Client: My target is an FCD domain-containing protein from Loktanella, possibly a single domain of it: MQDIQSRVKQLKRPGLLVRAALFGVDEYRRSRDLQRLLPGLGSAAHGPVLIALLESERALEDERIAHQMAYSVARHIDLLTAIMAEHRDFEAVQRARALS

The starting design is a 78-residue minibinder: MLEKVISLIKSLASKAPPEDHFVVLLAKGLISTIEDEYPNDEKALRRLAKKLSKMNYEDFKKYLIKLSYPPNPIPENQ

The two are predicted to dock like this:
């Protein structure tokens, strides 16, 4: 199984952006941060949350590539951080279920 | 020279207000990049230290944001 860093690098994002997001993972708090990142998404399992985060990150990446003024580096780092943290937690849950 | 560059980056990042926490994360990412990719390239480190020493905080913030916008399109050869 590829580690989470490898999966994010396969998205072909700038290395500095990825490294910055990794430093944010330890600071991520789902209850505080997820509502801000995905307004309107209620409490949900890691899978549906990951799908929504990946869709939002894709849209923001398209803005970055197109050099759109709406693009926010701060938001992009926050989305990547959330994806990394949620993926880590999702895999831990899946691993625990496999052992039970 | 590696220590001087890291010290300059940390000094600039320490000036970040709370709303600019993403700048602190970018600065940590830059340090990590330097340590991994050219820790012993004295010429490159000297050039970077000279550049950083001329920056105020707002210059540094703009610099890190600019580094996050890769200008490398996929080659257009057809």

How does it sit?

Consultant: Every structure and binding outcome here is computed, not measured. The binder's second helix lays Phe22, Leu25 and Leu26 across a hydrophobic target surface that includes Leu16, Ala20, Phe23 and Ile77. Binder His21 hydrogen-bonds to target Glu27, while binder Ser32, Thr33, Asp36 and Glu37 surround target Arg19. Binder residues 67 to 70 reach target Leu16, Leu17, Arg64, Tyr71 and Val73.

Client: Is Pro71Asn predicted to gain or lose affinity compared with the start?

Consultant: It gains predicted affinity and becomes the incumbent, the design that further changes build on. Neither residue at this loop position keeps hold of the target, but binder Tyr69 now leans on target Arg64. Removing proline's backbone restraint may let nearby residues settle better.

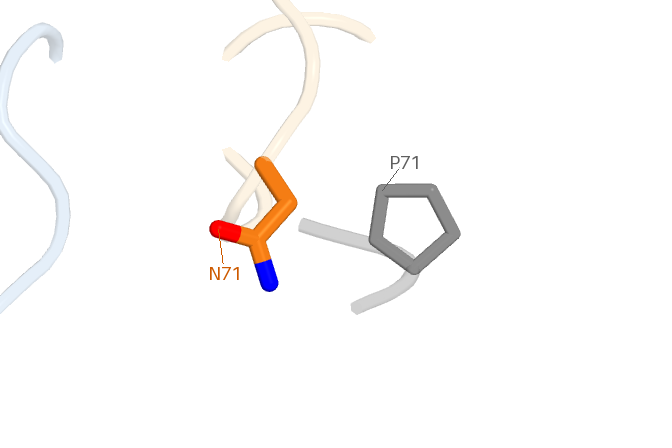
Pro71Asn, with the old binder overlaid on the new pose, the old side chain gray and the new orange; target residues, blue in close-ups, are too distant to appear. Dashes in these pictures mark polar contacts in a single prediction; only those that persist from model to model count as bonds in the text.

Client: How does Lys28Ile affect the modelled favourability of binding?

Consultant: Predicted favourability drops sharply. Both side chains rest against target Phe23 from the second helix, so the contacts alone don't explain it. Lysine's charge may complement nearby target Glu27, and isoleucine, branched close to the backbone, may fit this helical site less well.

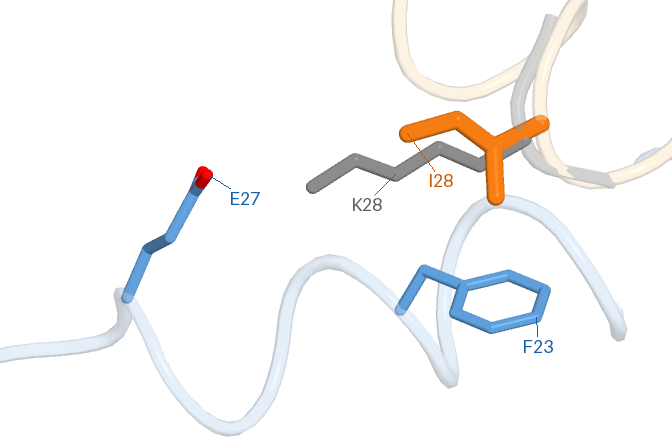
Lys28Ile beside target Phe23 and Glu27.

Client: Is weaker binding expected from His21Gln?

Consultant: Yes, much weaker binding is predicted. Binder His21 lies against target Glu27 and hydrogen-bonds to it, whereas glutamine makes no lasting contact. Glutamine can donate hydrogen bonds too, so the ring's shape probably matters.

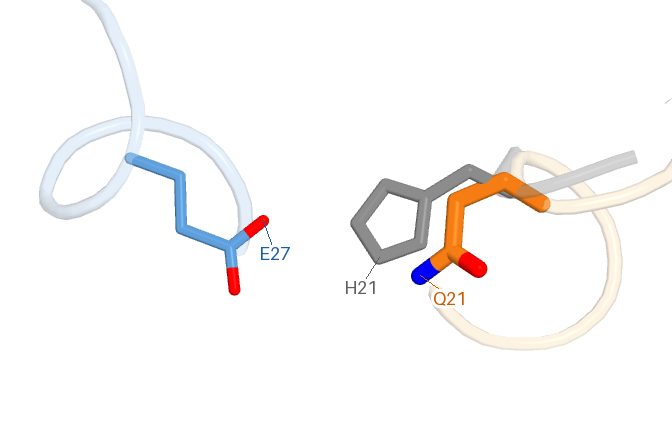
His21Gln beside target Glu27.

Client: How should Lys28Val rank against the incumbent?

Consultant: Below it in predicted binding. Valine keeps lysine's contact with target Phe23, as isoleucine does. Both replacements are uncharged and beta-branched, which suggests that touching the ring is only part of lysine's contribution.

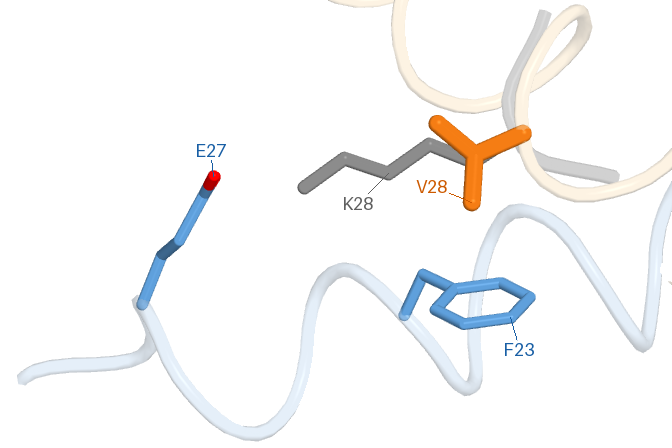
Lys28Val with target Phe23 and Glu27.

Client: Imagine the incumbent with only Thr33Ile changed. How would its computed affinity compare?

Consultant: Predicted affinity is comparable, and threonine stays. This second-helix position loses its hydrogen bond to target Arg19 but still touches that residue and adds target Leu16. The hydrophobic gain may offset the polar loss.

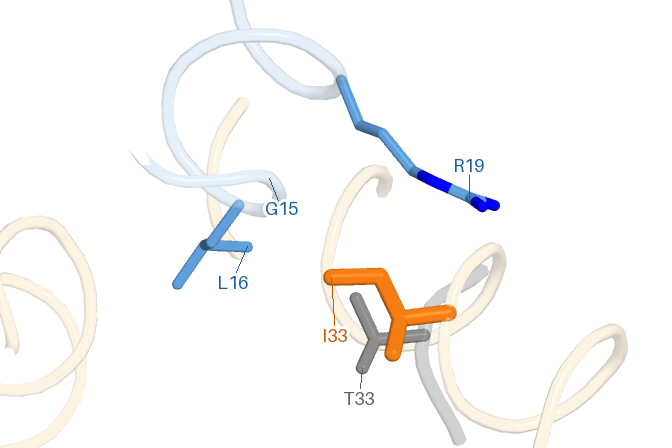
Thr33Ile with target Gly15, Leu16 and Arg19.

Client: Characterise the binding outcome of Leu25Ala.

Consultant: Binding is predicted to be severely impaired. Binder Leu25 covers target Ala20, Phe23 and Gly24, where the small residues leave room for a bulky partner. The alanine candidate cannot be placed reliably on the target, plausibly because a methyl group leaves that hollow unfilled.

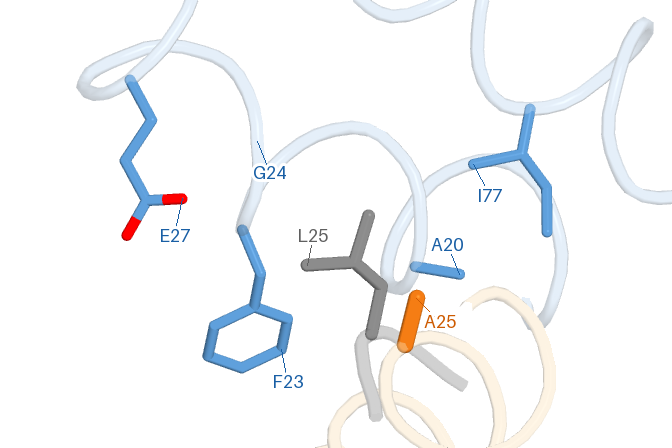
Leu25Ala with target Ala20, Phe23, Gly24, Glu27 and Ile77.

Client: Does Pro70Ile gain or lose modelled affinity?

Consultant: It gains predicted affinity and joins Pro71Asn in the incumbent. By this stage binder Pro70, in a loop, has no stable contact, and isoleucine only grazes target Pro14 and Gly15. However, binder Tyr69 adds a backbone hydrogen bond to target Arg64 and contact with target His67, so the benefit may come indirectly from a freer backbone.

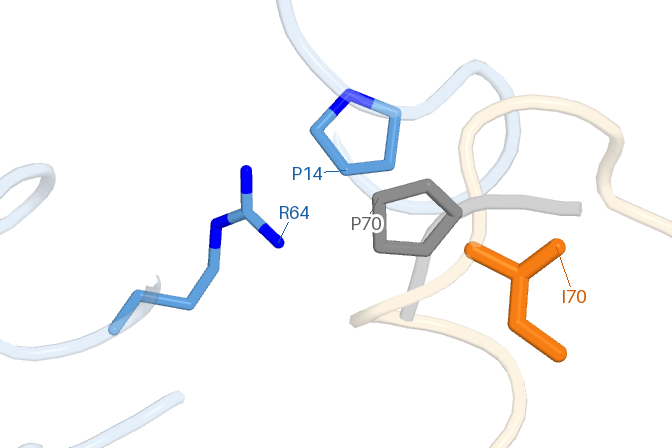
Pro70Ile with target Pro14 and Arg64.

Client: What does Glu76Leu do to the predicted favourability of binding?

Consultant: Computed favourability goes up, and the change is carried forward. Glutamate in the binder's tail has no settled partner. Leucine nestles among target Leu11, Leu80 and Met84, a nonpolar patch ill suited to a charge, and forms a backbone-to-backbone hydrogen bond with that Leu11.

Binder Asn72 and Ile74 likewise pair with the backbones of target Gly15 and Arg13, and binder Pro73 meets target Lys12, although binder Tyr69 loses its bond to target Arg64. The leucine seems to anchor the tail as a strand alongside the target's own.

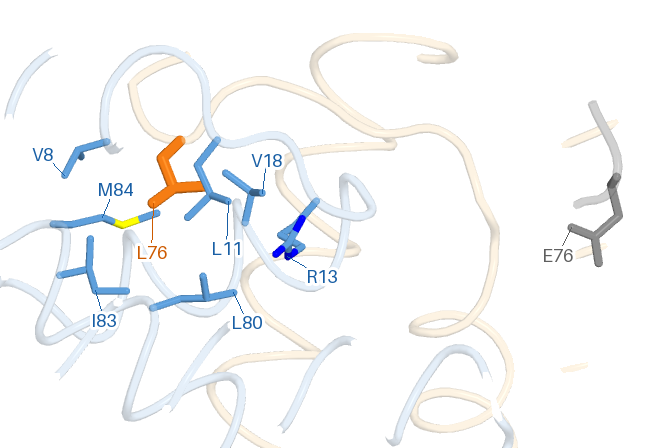
Glu76Leu, with the old binder overlaid on the new pose, among target residues including Leu11, Leu80 and Met84.

Client: Is Ile74Trp predicted to bind less well than this incumbent?

Consultant: Yes, weaker binding is expected. In the binder's strand, isoleucine pairs with the backbone of target Arg13 and fits against target Gly15 and Val18. Tryptophan keeps none of this, and binder Ser68, Asn72 and Pro73 lose contacts too. Its bulk probably pushes the strand away.

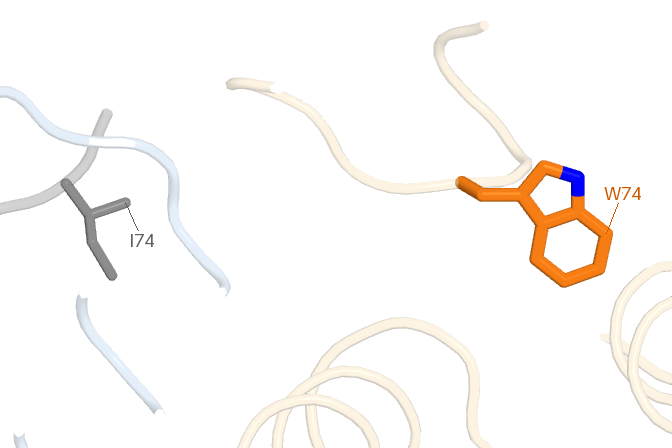
Ile74Trp, with the old binder overlaid on the new pose and no target residue near enough to draw.

Client: Where does Gly29Tyr rank?

Consultant: Far below the incumbent in predicted binding. Binder Gly29, on the second helix, just brushes target Leu16, Arg19, Ala20 and Phe23. With tyrosine, no trustworthy bound arrangement emerges. The helices likely approach too closely here to admit a large ring.

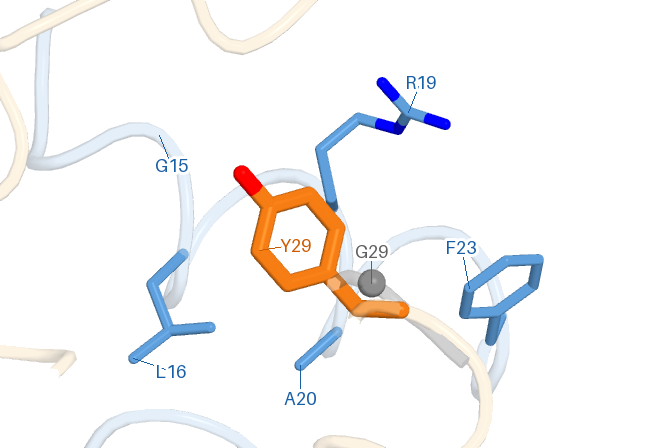
Gly29Tyr with target Leu16, Arg19, Ala20 and Phe23.

Client: Suppose the only difference is Tyr69Arg. How does predicted affinity compare?

Consultant: Modelled affinity is roughly unchanged, so tyrosine stays. From the binder's fourth helix, its ring lies against target Arg64, His67 and Tyr71. Arginine instead hydrogen-bonds to the first two, while binder Asn71 picks up target Pro14 and Leu16. The new interactions apparently balance the lost packing.

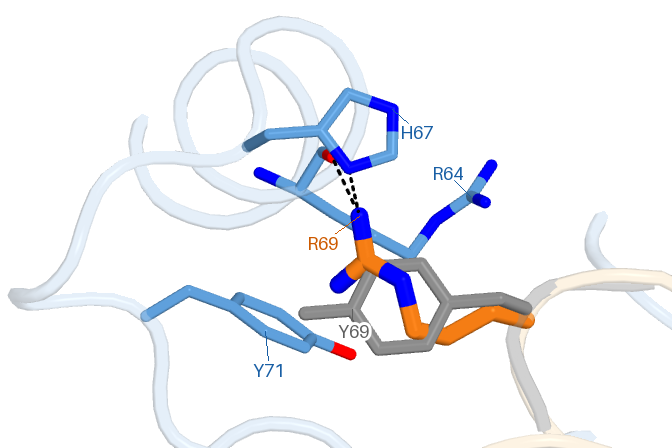
Tyr69Arg with target Arg64, His67 and Tyr71.

Client: How would you characterise Asn72Trp?

Consultant: Predicted binding is impaired. This loop asparagine holds the backbone of target Gly15 through both its own backbone and its side chain, whereas tryptophan merely skims it. Binder Pro73 loses target Lys12, and binder Ile74 loses its pairing with target Arg13, suggesting that the small amide helps align the strand.

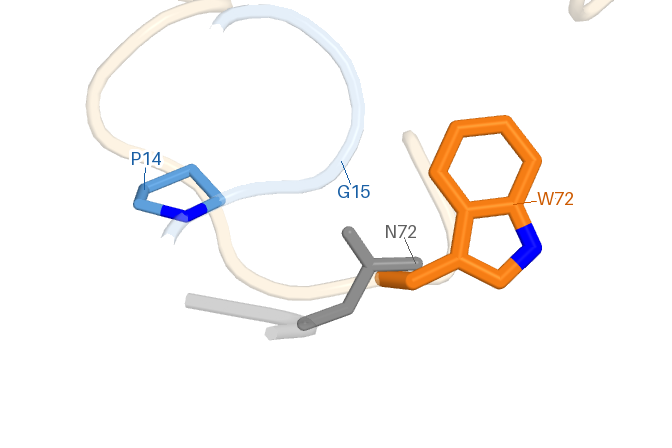
Asn72Trp beside target Pro14 and Gly15.

Client: Is Leu76Val expected to gain or lose affinity?

Consultant: Neither; predicted affinity is conserved, and leucine remains. Valine preserves the backbone bond to target Leu11 and the packing with target Leu11 and Met84, while trading target Leu80 for Arg13. Binder Asn77 also reaches target Lys9. A smaller aliphatic anchor appears sufficient.

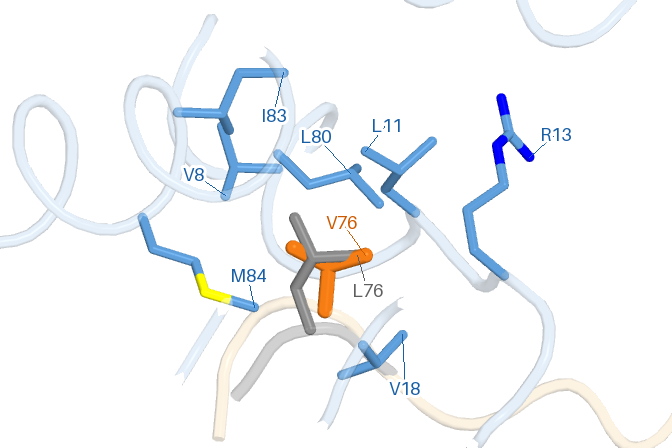
Leu76Val among target residues including Leu11, Arg13, Leu80 and Met84.

Client: On the present incumbent, how does Thr33Ile affect the computed favourability of binding?

Consultant: It is again predicted to be essentially unaffected, and threonine is kept. The hydrogen bond to target Arg19 gives way to contact with target Leu16 as before, so the altered tail seems not to influence this exchange.

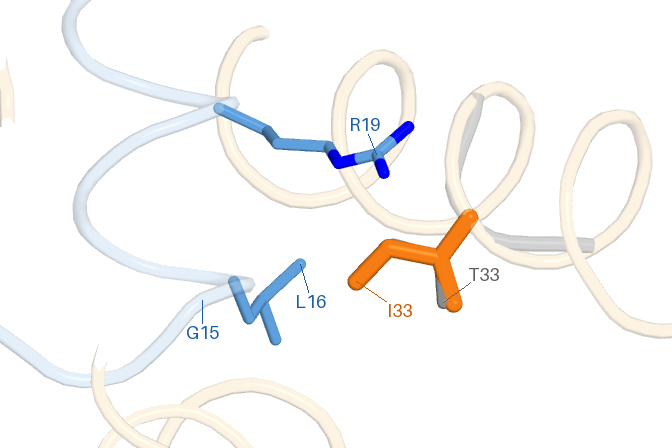
Thr33Ile near target Gly15, Leu16 and Arg19.

Client: Is weaker binding predicted with Phe22Tyr?

Consultant: No, comparable binding is expected, and the incumbent stands. Either ring reaches from the second helix to target Val73, Ala74 and Ile77, so the hydroxyl appears tolerated. Binder Tyr69 and Asn71 add hydrogen bonds elsewhere without evident benefit.

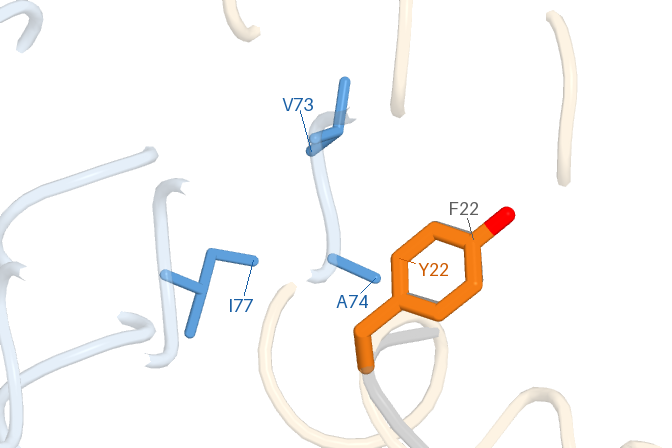
Phe22Tyr with target Val73, Ala74 and Ile77.

Client: How should Asp20Glu rank?

Consultant: Level with the incumbent in predicted binding, so it is not adopted. Neither acid engages the target persistently from this loop, and lengthening the side chain at the same charge presumably alters little.

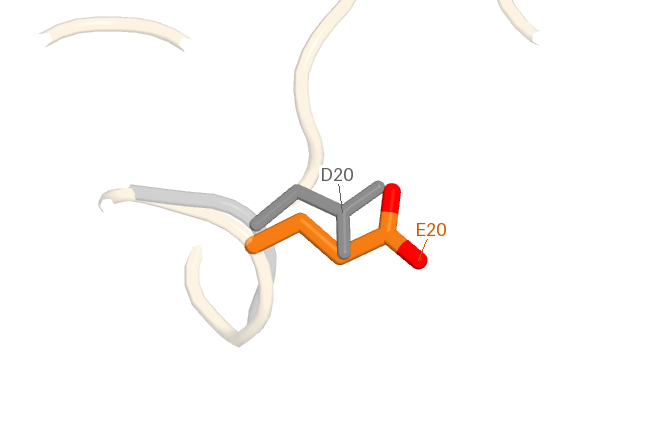
Asp20Glu, with no target residue close enough to show.

Client: Picture a candidate differing only by Leu67Met. How would its modelled affinity compare?

Consultant: Expected affinity is about the same, and leucine stays. Leucine on the fourth helix sits against target Leu16, which methionine touches only lightly. Binder Asn71 gains contacts with target Pro14 and Leu16, perhaps compensating.

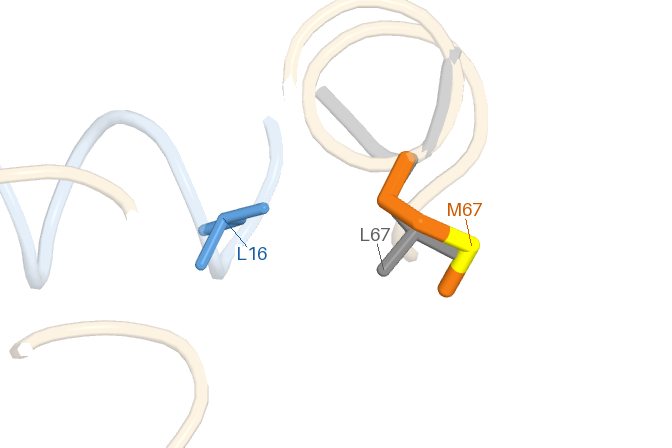
Leu67Met beside target Leu16.

Client: Characterise the outcome of Ser68Met.

Consultant: Predicted binding is essentially unchanged, so serine remains. Serine on the fourth helix touches target Leu17, and the longer methionine also reaches target Tyr71 and Val73. Binder Asn71 gains target Pro14 and Leu16, but binder Tyr69 loses target Tyr71, so the effects may cancel.

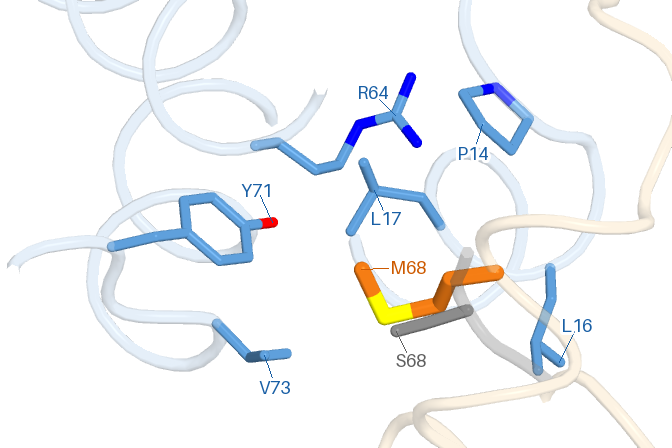
Ser68Met among target residues including Leu17, Tyr71 and Val73.

Client: Which design is best overall?

Consultant: Pro70Ile/Pro71Asn/Glu76Leu, which has a confidently modelled interface and is predicted to bind far better than the start. Its sequence is: MLEKVISLIKSLASKAPPEDHFVVLLAKGLISTIEDEYPNDEKALRRLAKKLSKMNYEDFKKYLIKLSYINNPIPLNQ

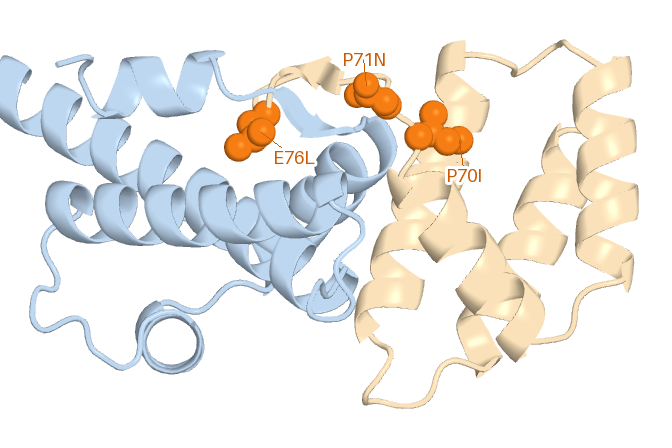
The whole final complex, with the target pale blue, the binder pale orange and the Pro70Ile/Pro71Asn/Glu76Leu side chains as orange spheres.

Client: What does this target want from a binder?

Consultant: On the binder's second helix, the predictions favour histidine at 21 facing target Glu27, a substantial hydrophobic side chain at 25, lysine at 28 and tiny glycine at 29. Phenylalanine or tyrosine serves at 22. Polar and acidic residues surround target Arg19, though only position 33 is varied, and it accepts isoleucine.

Further along, they favour replacing the prolines at binder positions 70 and 71, and a tail that pairs with the backbone of target residues 11 to 15. That tail uses asparagine at 72, isoleucine at 74, and leucine or valine at 76 against target Leu11 and Met84.

They disfavour glutamine at binder position 21, trimming 25 to alanine, beta-branched hydrophobics at 28, and large aromatics at 29, 72 or 74. The changes at 67 to 69 are tolerated, but their new contacts bring no clear predicted gain.